A valine on one of the target's helices sits in the middle of this site, with a stretch of exposed backbone beside it and charged residues around the rim. The target is a response regulator transcription factor from Pseudomonadota, possibly just one domain of it, and the binder is a nanobody. Every structure and binding verdict here comes from computation, not from experiment.

Target sequence: MTCLICVVDDDASFRSAITSLLHSIGYTVAAFGSAEEFLDSGRVADTACLISDVQMSGMNGFELQTRLRENGQQLPIIFVAASPGEKAREQAVRSGALAFLGKPFSEDKLMSLLDQVDRDLRSG

Starting nanobody: QVQLQESGGGLVQAGGSLRLSCAASGYTISLYHMGWYRQAPGKEREFVAAIFRFGETVYADSVKGRFTISRDNAKNTVYLQMNSLKPEDTAVYYCAALGANGRVKDYWGQGTQVTVSS

Computed backbone of the complex, before any changes:
């Protein structure tokens, strides 16, 4: 696997853990502490899938998705959140995000989702 | 021609159960997120449950633990199992195809009436 997965989350421990997991199964990973850092990174166009926290200071995950769409970037997004409310859960579905995972989530679940995304991108 | 057709509604006593079905035609449900919404008389349509394209499920707080959304991709059908029904669950229930490719427009069924008597 040479697909680039980008991670946006302001929790350094989460970024480290997810980076290690994704590397171990063959993805290239770039992790960012904010939505703004990701947008300024030069990596947006190369991103096969974005894993983004919803609940961040500054630009939140849904605002990041909106900004990407305004820039013509319709990349696949998996949202994650600790203790998400009902409105956030519904918004993720209606926004077209690939999934919405409550933290903590199963590593096997994330791996299964990314495997399906990878297959979609190849067949698509 | 995308069509979503709900069935399984009816009259049921409080504490009872119903299973709603939503059959899709002209539309492959495995490519989309699917959901159920409901609308009681004089109220706005409210979210009930959804199942993401890859199988993750989400529920409104008012139905969590009582309702289960599922789908059968081979039958191109989405289900809502409703247990421990309460009079406040009385509404027209709508099936919807949601969020595909970030589209603004969702596709909706005609609705099926669920009435829960006390």

Numbering runs sequentially along each chain, without an antibody scheme. That valine is the target's V93, surrounded in the starting model by the binder's H33, A50, F52 and L98. CDR2 supplies much of the interface, with help from CDR1, CDR3 and the framework. All swaps are in the binder, and each variant is compared with the parent sequence, meaning the best design up to that point.

## E56Y

The way I see it, E56Y is a predicted loss for binding. The binder's E56, in CDR2, forms a salt bridge with target K109, whereas tyrosine rests against K109 and L101. The lost charge pair need not be the cause, since a bulky ring may simply suit this spot poorly.

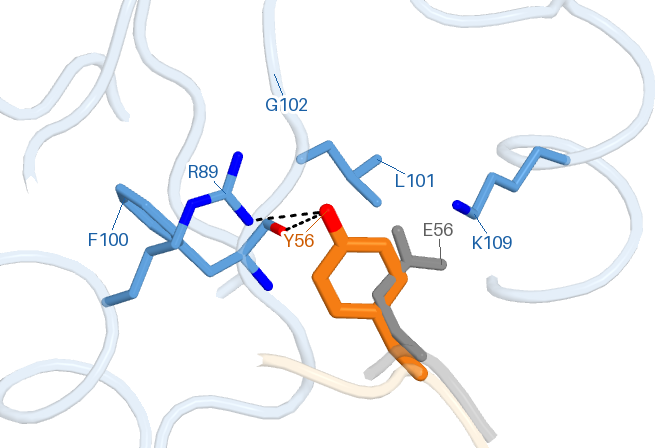
E56Y near target L101 and K109, with the old side chain gray, the new one orange and target residues blue. In every panel, a dashed line is a polar contact in that particular model; the text follows the consensus of the predictions, so the two can differ.

## R53K

The annotation for R53K is affinity-neutral, as predicted against the parent sequence. Arginine at this CDR2 position makes a salt bridge with target D120, which the shorter lysine only grazes. Keeping a positive charge near the aspartate may be enough. Without a gain, arginine stays.

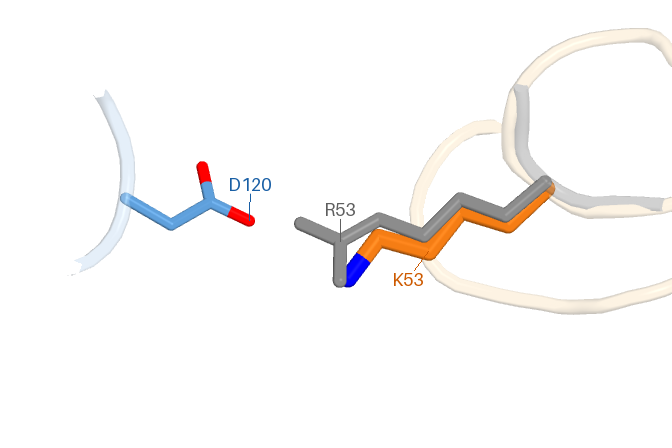
R53K beside target D120.

## F54A + E56Q + V58W

Following F54A + E56Q + V58W, the binder is expected to bind much less tightly. In the parent sequence, these CDR2 residues meet target L113 and Q116 (F54), K109 (E56) and R89 (V58). The variant removes a ring, neutralizes a charge and adds bulk all at once. It cannot be placed reliably on the target, and no single swap can be blamed.

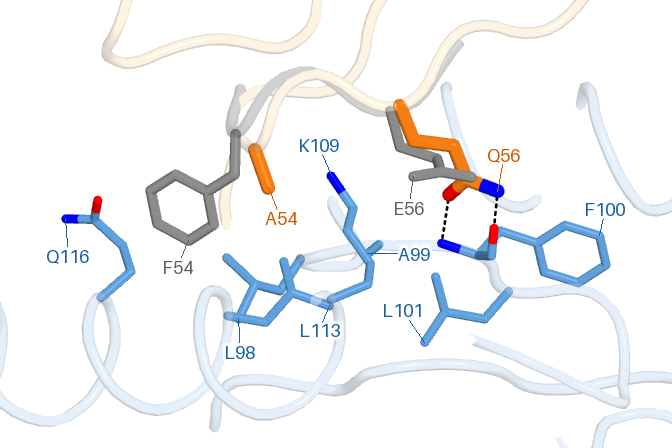
F54A and E56Q near target K109, L113 and Q116.

## F52M

I read F52M as a large predicted loss for binding. The binder's F52, in CDR2, lies across target A92, V93, L98, A99 and F100, and with methionine no dependable binding mode emerges. Methionine is also hydrophobic, so this patch probably needs the flat, rigid shape of the ring as well.

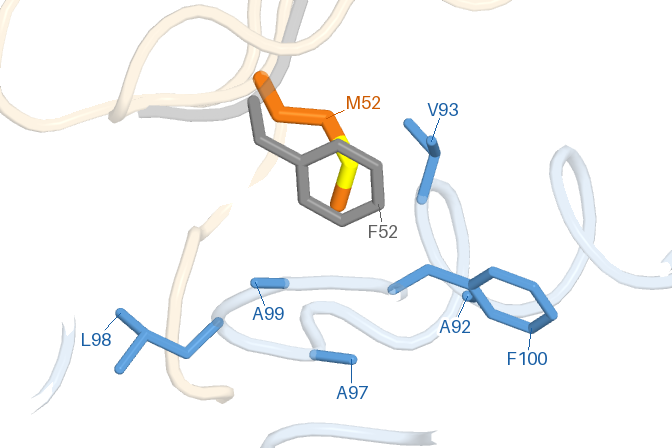
F52M among target A92, V93, L98, A99 and F100.

## R53H

R53H is modelled as strongly affinity-reducing. The arginine that pairs with target D120 gives way to a shorter, mostly uncharged ring, and the complex becomes too uncertain to describe. Set beside the lysine result, this suggests that the position needs a dependable positive charge on a long side chain.

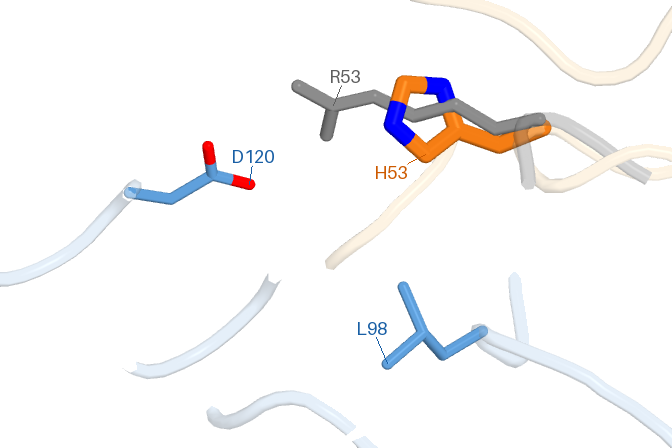
R53H with target L98 and D120.

## R53L + F54L + E56S

With R53L + F54L + E56S, predicted binding is far weaker. The swaps remove the side chains that form salt bridges to target D120 and K109 and shrink the one lying against L113 and Q116. No trustworthy arrangement of the two chains results. Losing the charge at binder position 53 could contribute, but the effects cannot be separated.

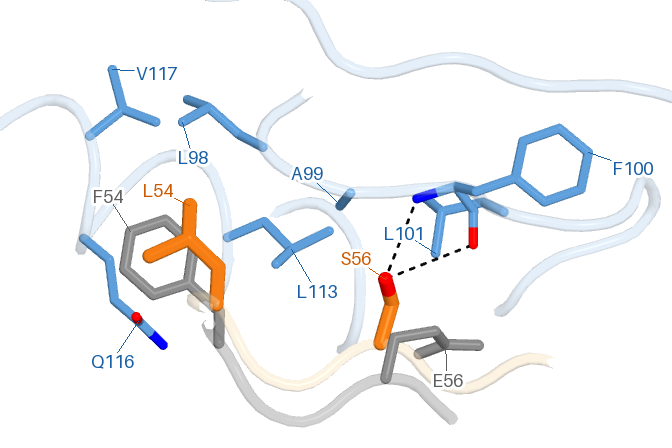
F54L and E56S near target L101, L113 and Q116.

## R53I

To my eye, R53I is a loss for predicted binding. Isoleucine cannot pair with target D120 and finds no lasting partner. Elsewhere, binder F52 loses touch with target F100, and binder A60 with target E86. The charge pair may therefore help seat the wider interface, though the contacts do not explain why isoleucine costs less than histidine.

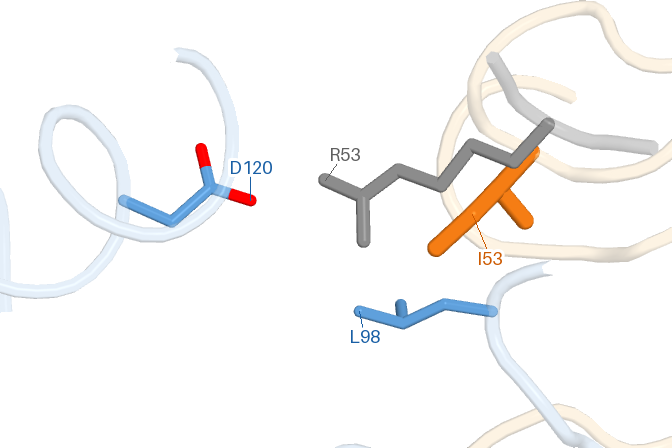
R53I beside target L98 and D120.

## F52H + F54Y + Y59E

The computed label for F52H + F54Y + Y59E is strongly affinity-reducing. These CDR2 swaps put a polar ring on the hydrophobic patch around target V93, add a hydroxyl near L113 and Q116, and place an acid where the binder's backbone hydrogen-bonds to R89. The variant's position on the target is unresolved. Given F52M, I suspect position 52, but this combination cannot establish that.

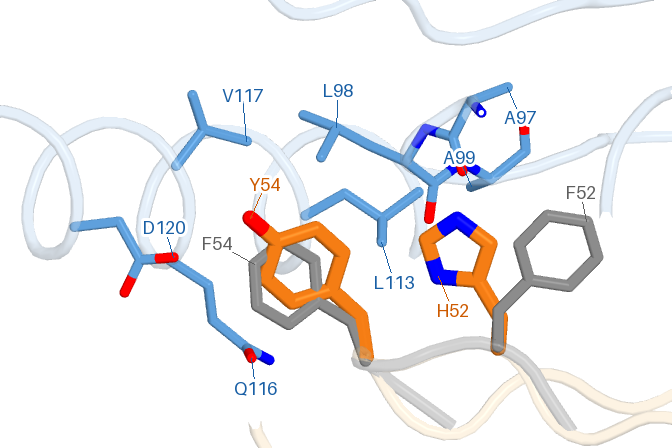
F52H and F54Y laid onto the earlier design's pose, near target L98, A99, L113 and Q116.

## F52R

After F52R, the binder is expected to hold the target far less tightly. No credible docking remains to inspect. Arginine brings a flexible, charged chain to the nonpolar surface that phenylalanine covers, from target A92 and V93 to F100. Burying a charge there is probably costly, on top of losing the ring's fit.

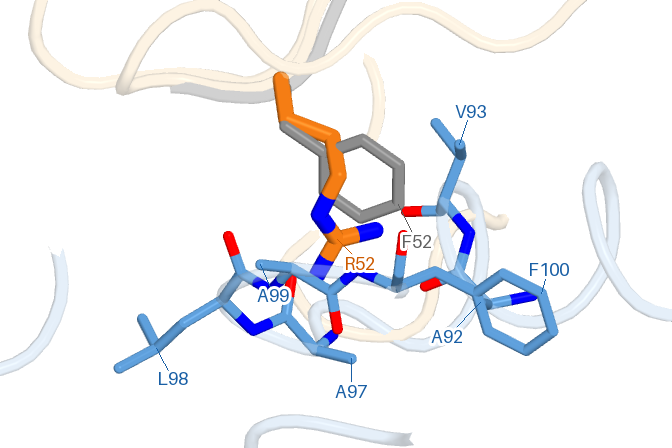
F52R laid onto the earlier design's pose, among target A92, V93, L98, A99 and F100.

## E56N + Y59N + G99E

As I see it, E56N + Y59N + G99E is a non-event for predicted binding. Binder N56 trades the salt bridge with target K109 for a hydrogen bond to the backbone of F100. Binder N59 keeps the bond to target R89, which uses the binder's main chain, and E99 in CDR3 only brushes target G96. The K109 bridge looks replaceable, although the swaps could offset one another. None is kept.

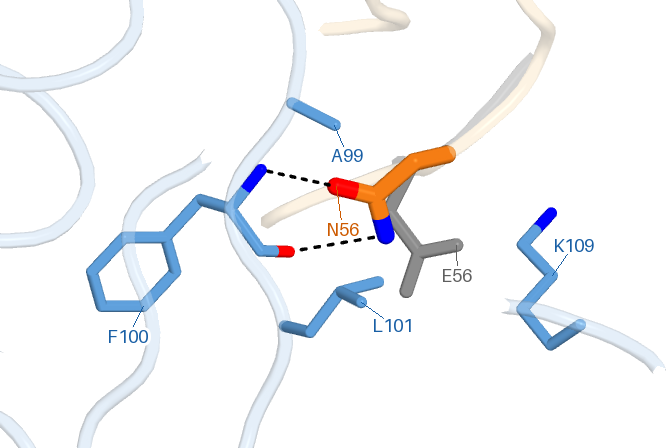
E56N near target F100 and K109.

## F54Y

F54Y earns the annotation affinity-enhancing in the prediction. Tyrosine keeps phenylalanine's contacts with target L113 and Q116, extends to L98, V117 and D120, and hydrogen-bonds to D120. A hydroxyl-tipped ring seems well matched to a hydrophobic surface that ends in an acid. It also suggests that the earlier loss with F52H + F54Y + Y59E came from the other swaps. Y54 enters the parent sequence.

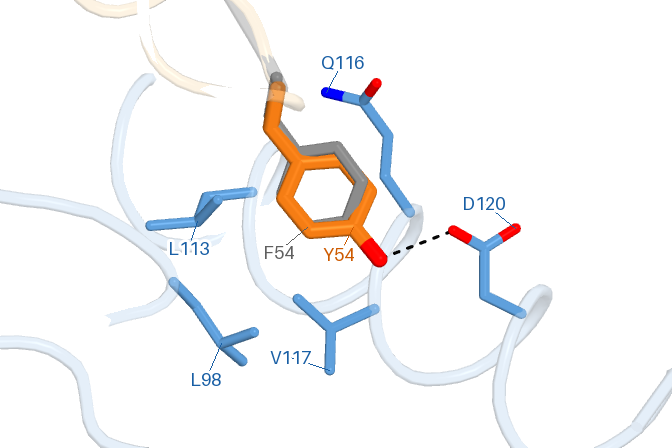
F54Y against target L98, L113, Q116, V117 and D120.

## H33N

Following H33N, the binder is predicted to bind more tightly. Histidine at this CDR1 position touches target V93 and L98 and hydrogen-bonds to the backbone of A97. Asparagine gives up the L98 contact but bonds to the backbone of both V93 and A97, so a compact amide appears to suit this exposed main chain.

The surroundings shift too. Binder F52 reaches target A97, while binder Y54 and E56 bond to the backbone of target Q116 and F100, respectively. Binder Y37, Y59 and A60 give up contacts with target E90, R89 and E86. N33 is carried forward.

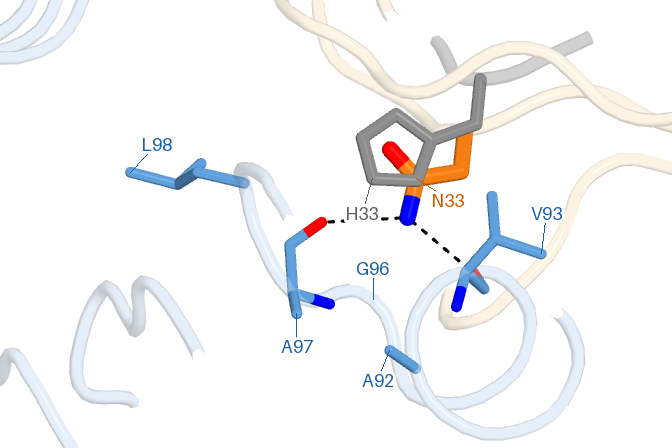
H33N beside target V93, A97 and L98.

## T28S + R103Q + K105T

I count T28S + R103Q + K105T as a predicted gain for binding. None of the old residues, T28 in CDR1 or R103 and K105 in CDR3, holds a steady contact. Of the new ones only Q103 does, against target Q74. Binder G102 gains backbone hydrogen bonds to target R69 and G96, and binder E56 pairs with target R89, while Y54 loses its bond to the backbone of target Q116.

Removing positive charge may let CDR3 settle near target R69, but no swap is isolated. All three join the parent sequence.

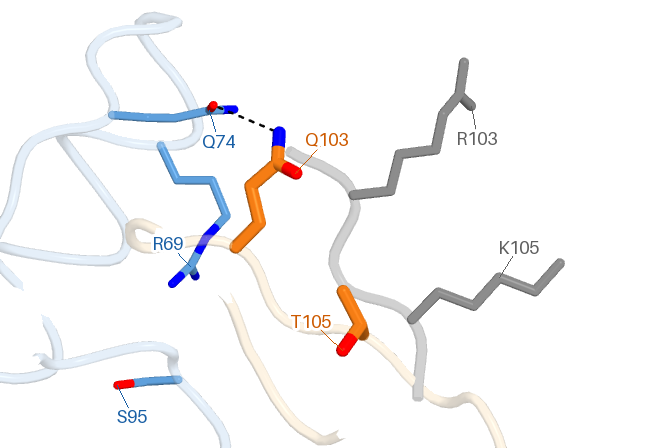
R103Q and K105T near target R69, Q74 and S95, with the old binder laid onto the new pose.

## E56V

On the computed evidence, E56V is affinity-neutral. Binder E56 now forms a salt bridge with target R89 and both touches F100 and bonds to its backbone. Valine replaces all this with nonpolar contacts to target A99 and L113. The position apparently accepts either polar bonds or modest hydrophobic contact. E56 remains.

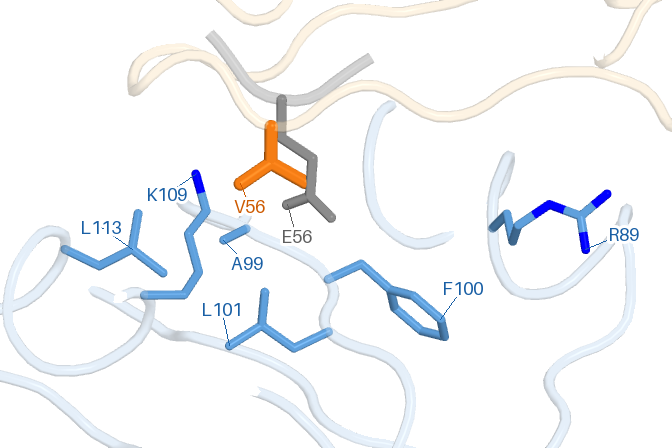
E56V among target R89, A99, F100 and L113.

## F52Y + Y54R + Y59V

Once F52Y + Y54R + Y59V is made, binding is expected to be much weaker. The swaps add a hydroxyl at the hydrophobic patch around target V93, remove the ring spanning L98, L113, Q116 and D120, and shorten a residue that only skims E86. The model cannot settle on a complex. Either of the first two swaps is a plausible culprit, but neither is tested alone.

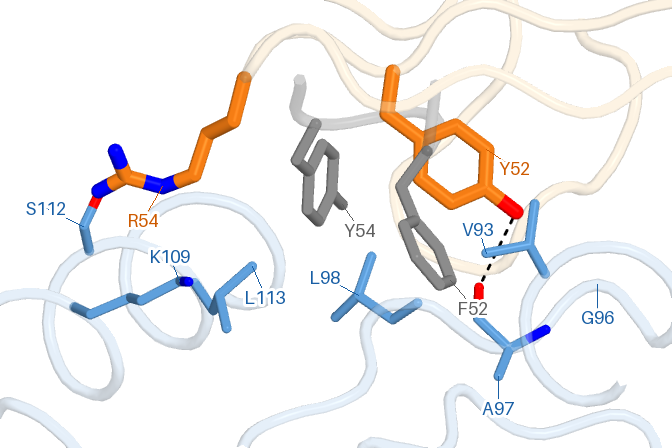
F52Y and Y54R near target V93, L98 and L113.

## F52L + E56D + G99N

My reading of F52L + E56D + G99N is a large predicted loss for binding. Binder L52 still meets target V93, L98 and A99 but misses A92, A97 and F100. D56 pairs with target K109 in place of R89 and F100. Binder N99, replacing a glycine that makes only glancing contact, lies against target S95 and G96 and bonds to the backbone of S95.

Binder V58 and L98 move onto target V93, while binder N33 stops resting against it, F47 leaves target E86 and G102 loses target R69. Poorer coverage at position 52 would fit the other results there, though the cause is not isolated.

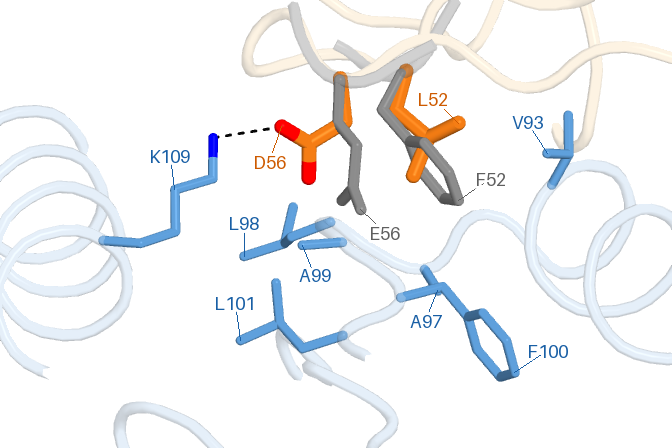
F52L and E56D near target V93, L98, A99, F100 and K109.

## A50V + Y54S + E56F

A50V + Y54S + E56F is annotated as strongly affinity-reducing in the model. Within CDR2, valine adds bulk against target V93, serine removes the ring that reaches D120, and phenylalanine replaces the acid paired with R89. No convincing placement is found. The ring at position 56 recalls E56Y, but any of these swaps could contribute.

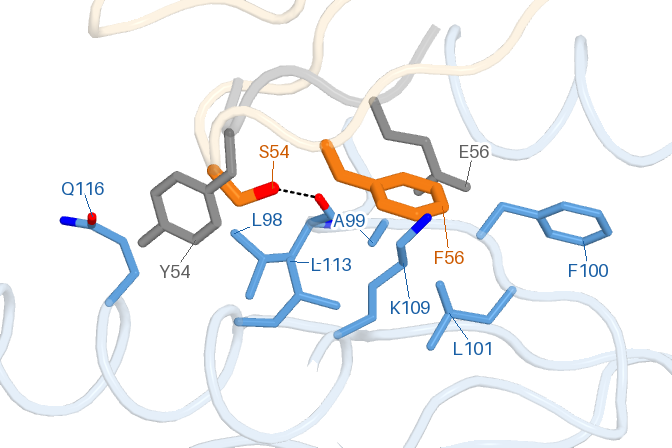
E56F and Y54S near target F100, K109, L113 and Q116.

## A50G + R53G + V104L

Following A50G + R53G + V104L, the binder is predicted to bind far less tightly. Binder G50 scarcely reaches target V93, G53 loses the salt bridge to D120, and L104 in CDR3 drops valine's faint contacts with R69, R94 and S95. Binder F47 shifts from target E86 to V93, Y37 loses its hydrogen bond to target E90, and E56 gains target K109 but loses its bond to F100. The missing charge fits the pattern at position 53, although two new glycines could also loosen CDR2.

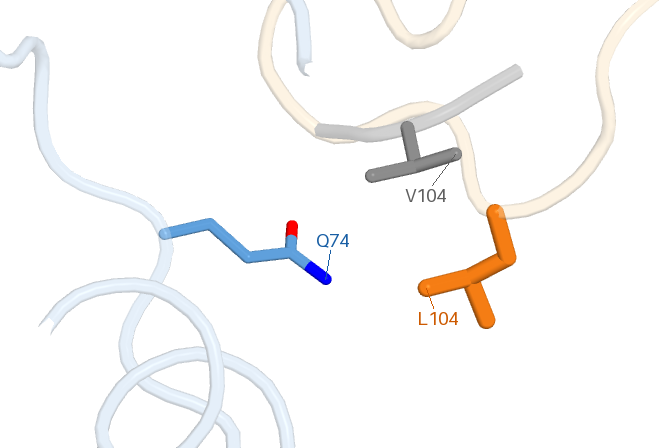
V104L near target Q74, with the old binder laid onto the new pose.

## The resulting design

The best design overall carries T28S + H33N + F54Y + R103Q + K105T. Its predicted binding is far better than the starting nanobody's, and its interface is modelled with confidence.

Final nanobody: QVQLQESGGGLVQAGGSLRLSCAASGYSISLYNMGWYRQAPGKEREFVAAIFRYGETVYADSVKGRFTISRDNAKNTVYLQMNSLKPEDTAVYYCAALGANGQVTDYWGQGTQVTVSS

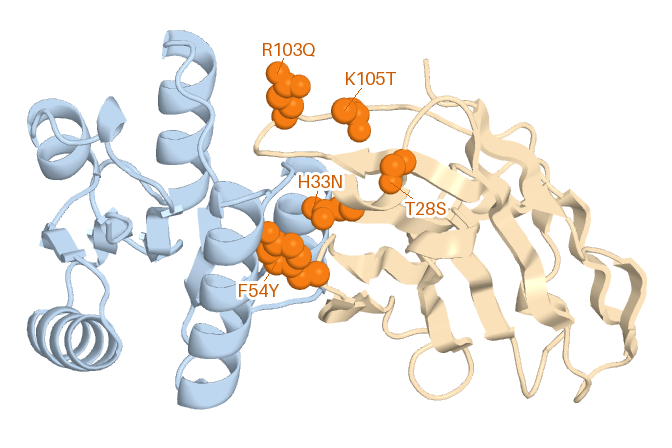
The whole final complex, with the target pale blue, the binder pale orange and the side chains that differ from the start as orange spheres.

## What this target wants

The predictions favor phenylalanine at binder position 52, covering target A92, V93 and A97 through F100. Next to it they favor a long, positive side chain at 53 and tyrosine at 54, both directed toward target D120, with the tyrosine ring lying along target L98, L113 and Q116. At binder position 33, asparagine suits the backbone of target V93 and A97.

Binder position 56 is more forgiving, with glutamate and valine predicted to do about equally well. In CDR3, the models favor Q103 and T105, tested only together and with S28, in an arrangement where binder G102 bonds to target R69 and G96. Supporting contacts run from binder Y37 and F47 to target E90, A50 to V93, T57 and V58 to R89, and D106 to R94, though their individual worth is untested.

The predictions argue against replacing binder F52, removing the charge at 53 or putting an aromatic ring at 56. Every variant lacking a ring at 54 also fares much worse, though always alongside other swaps.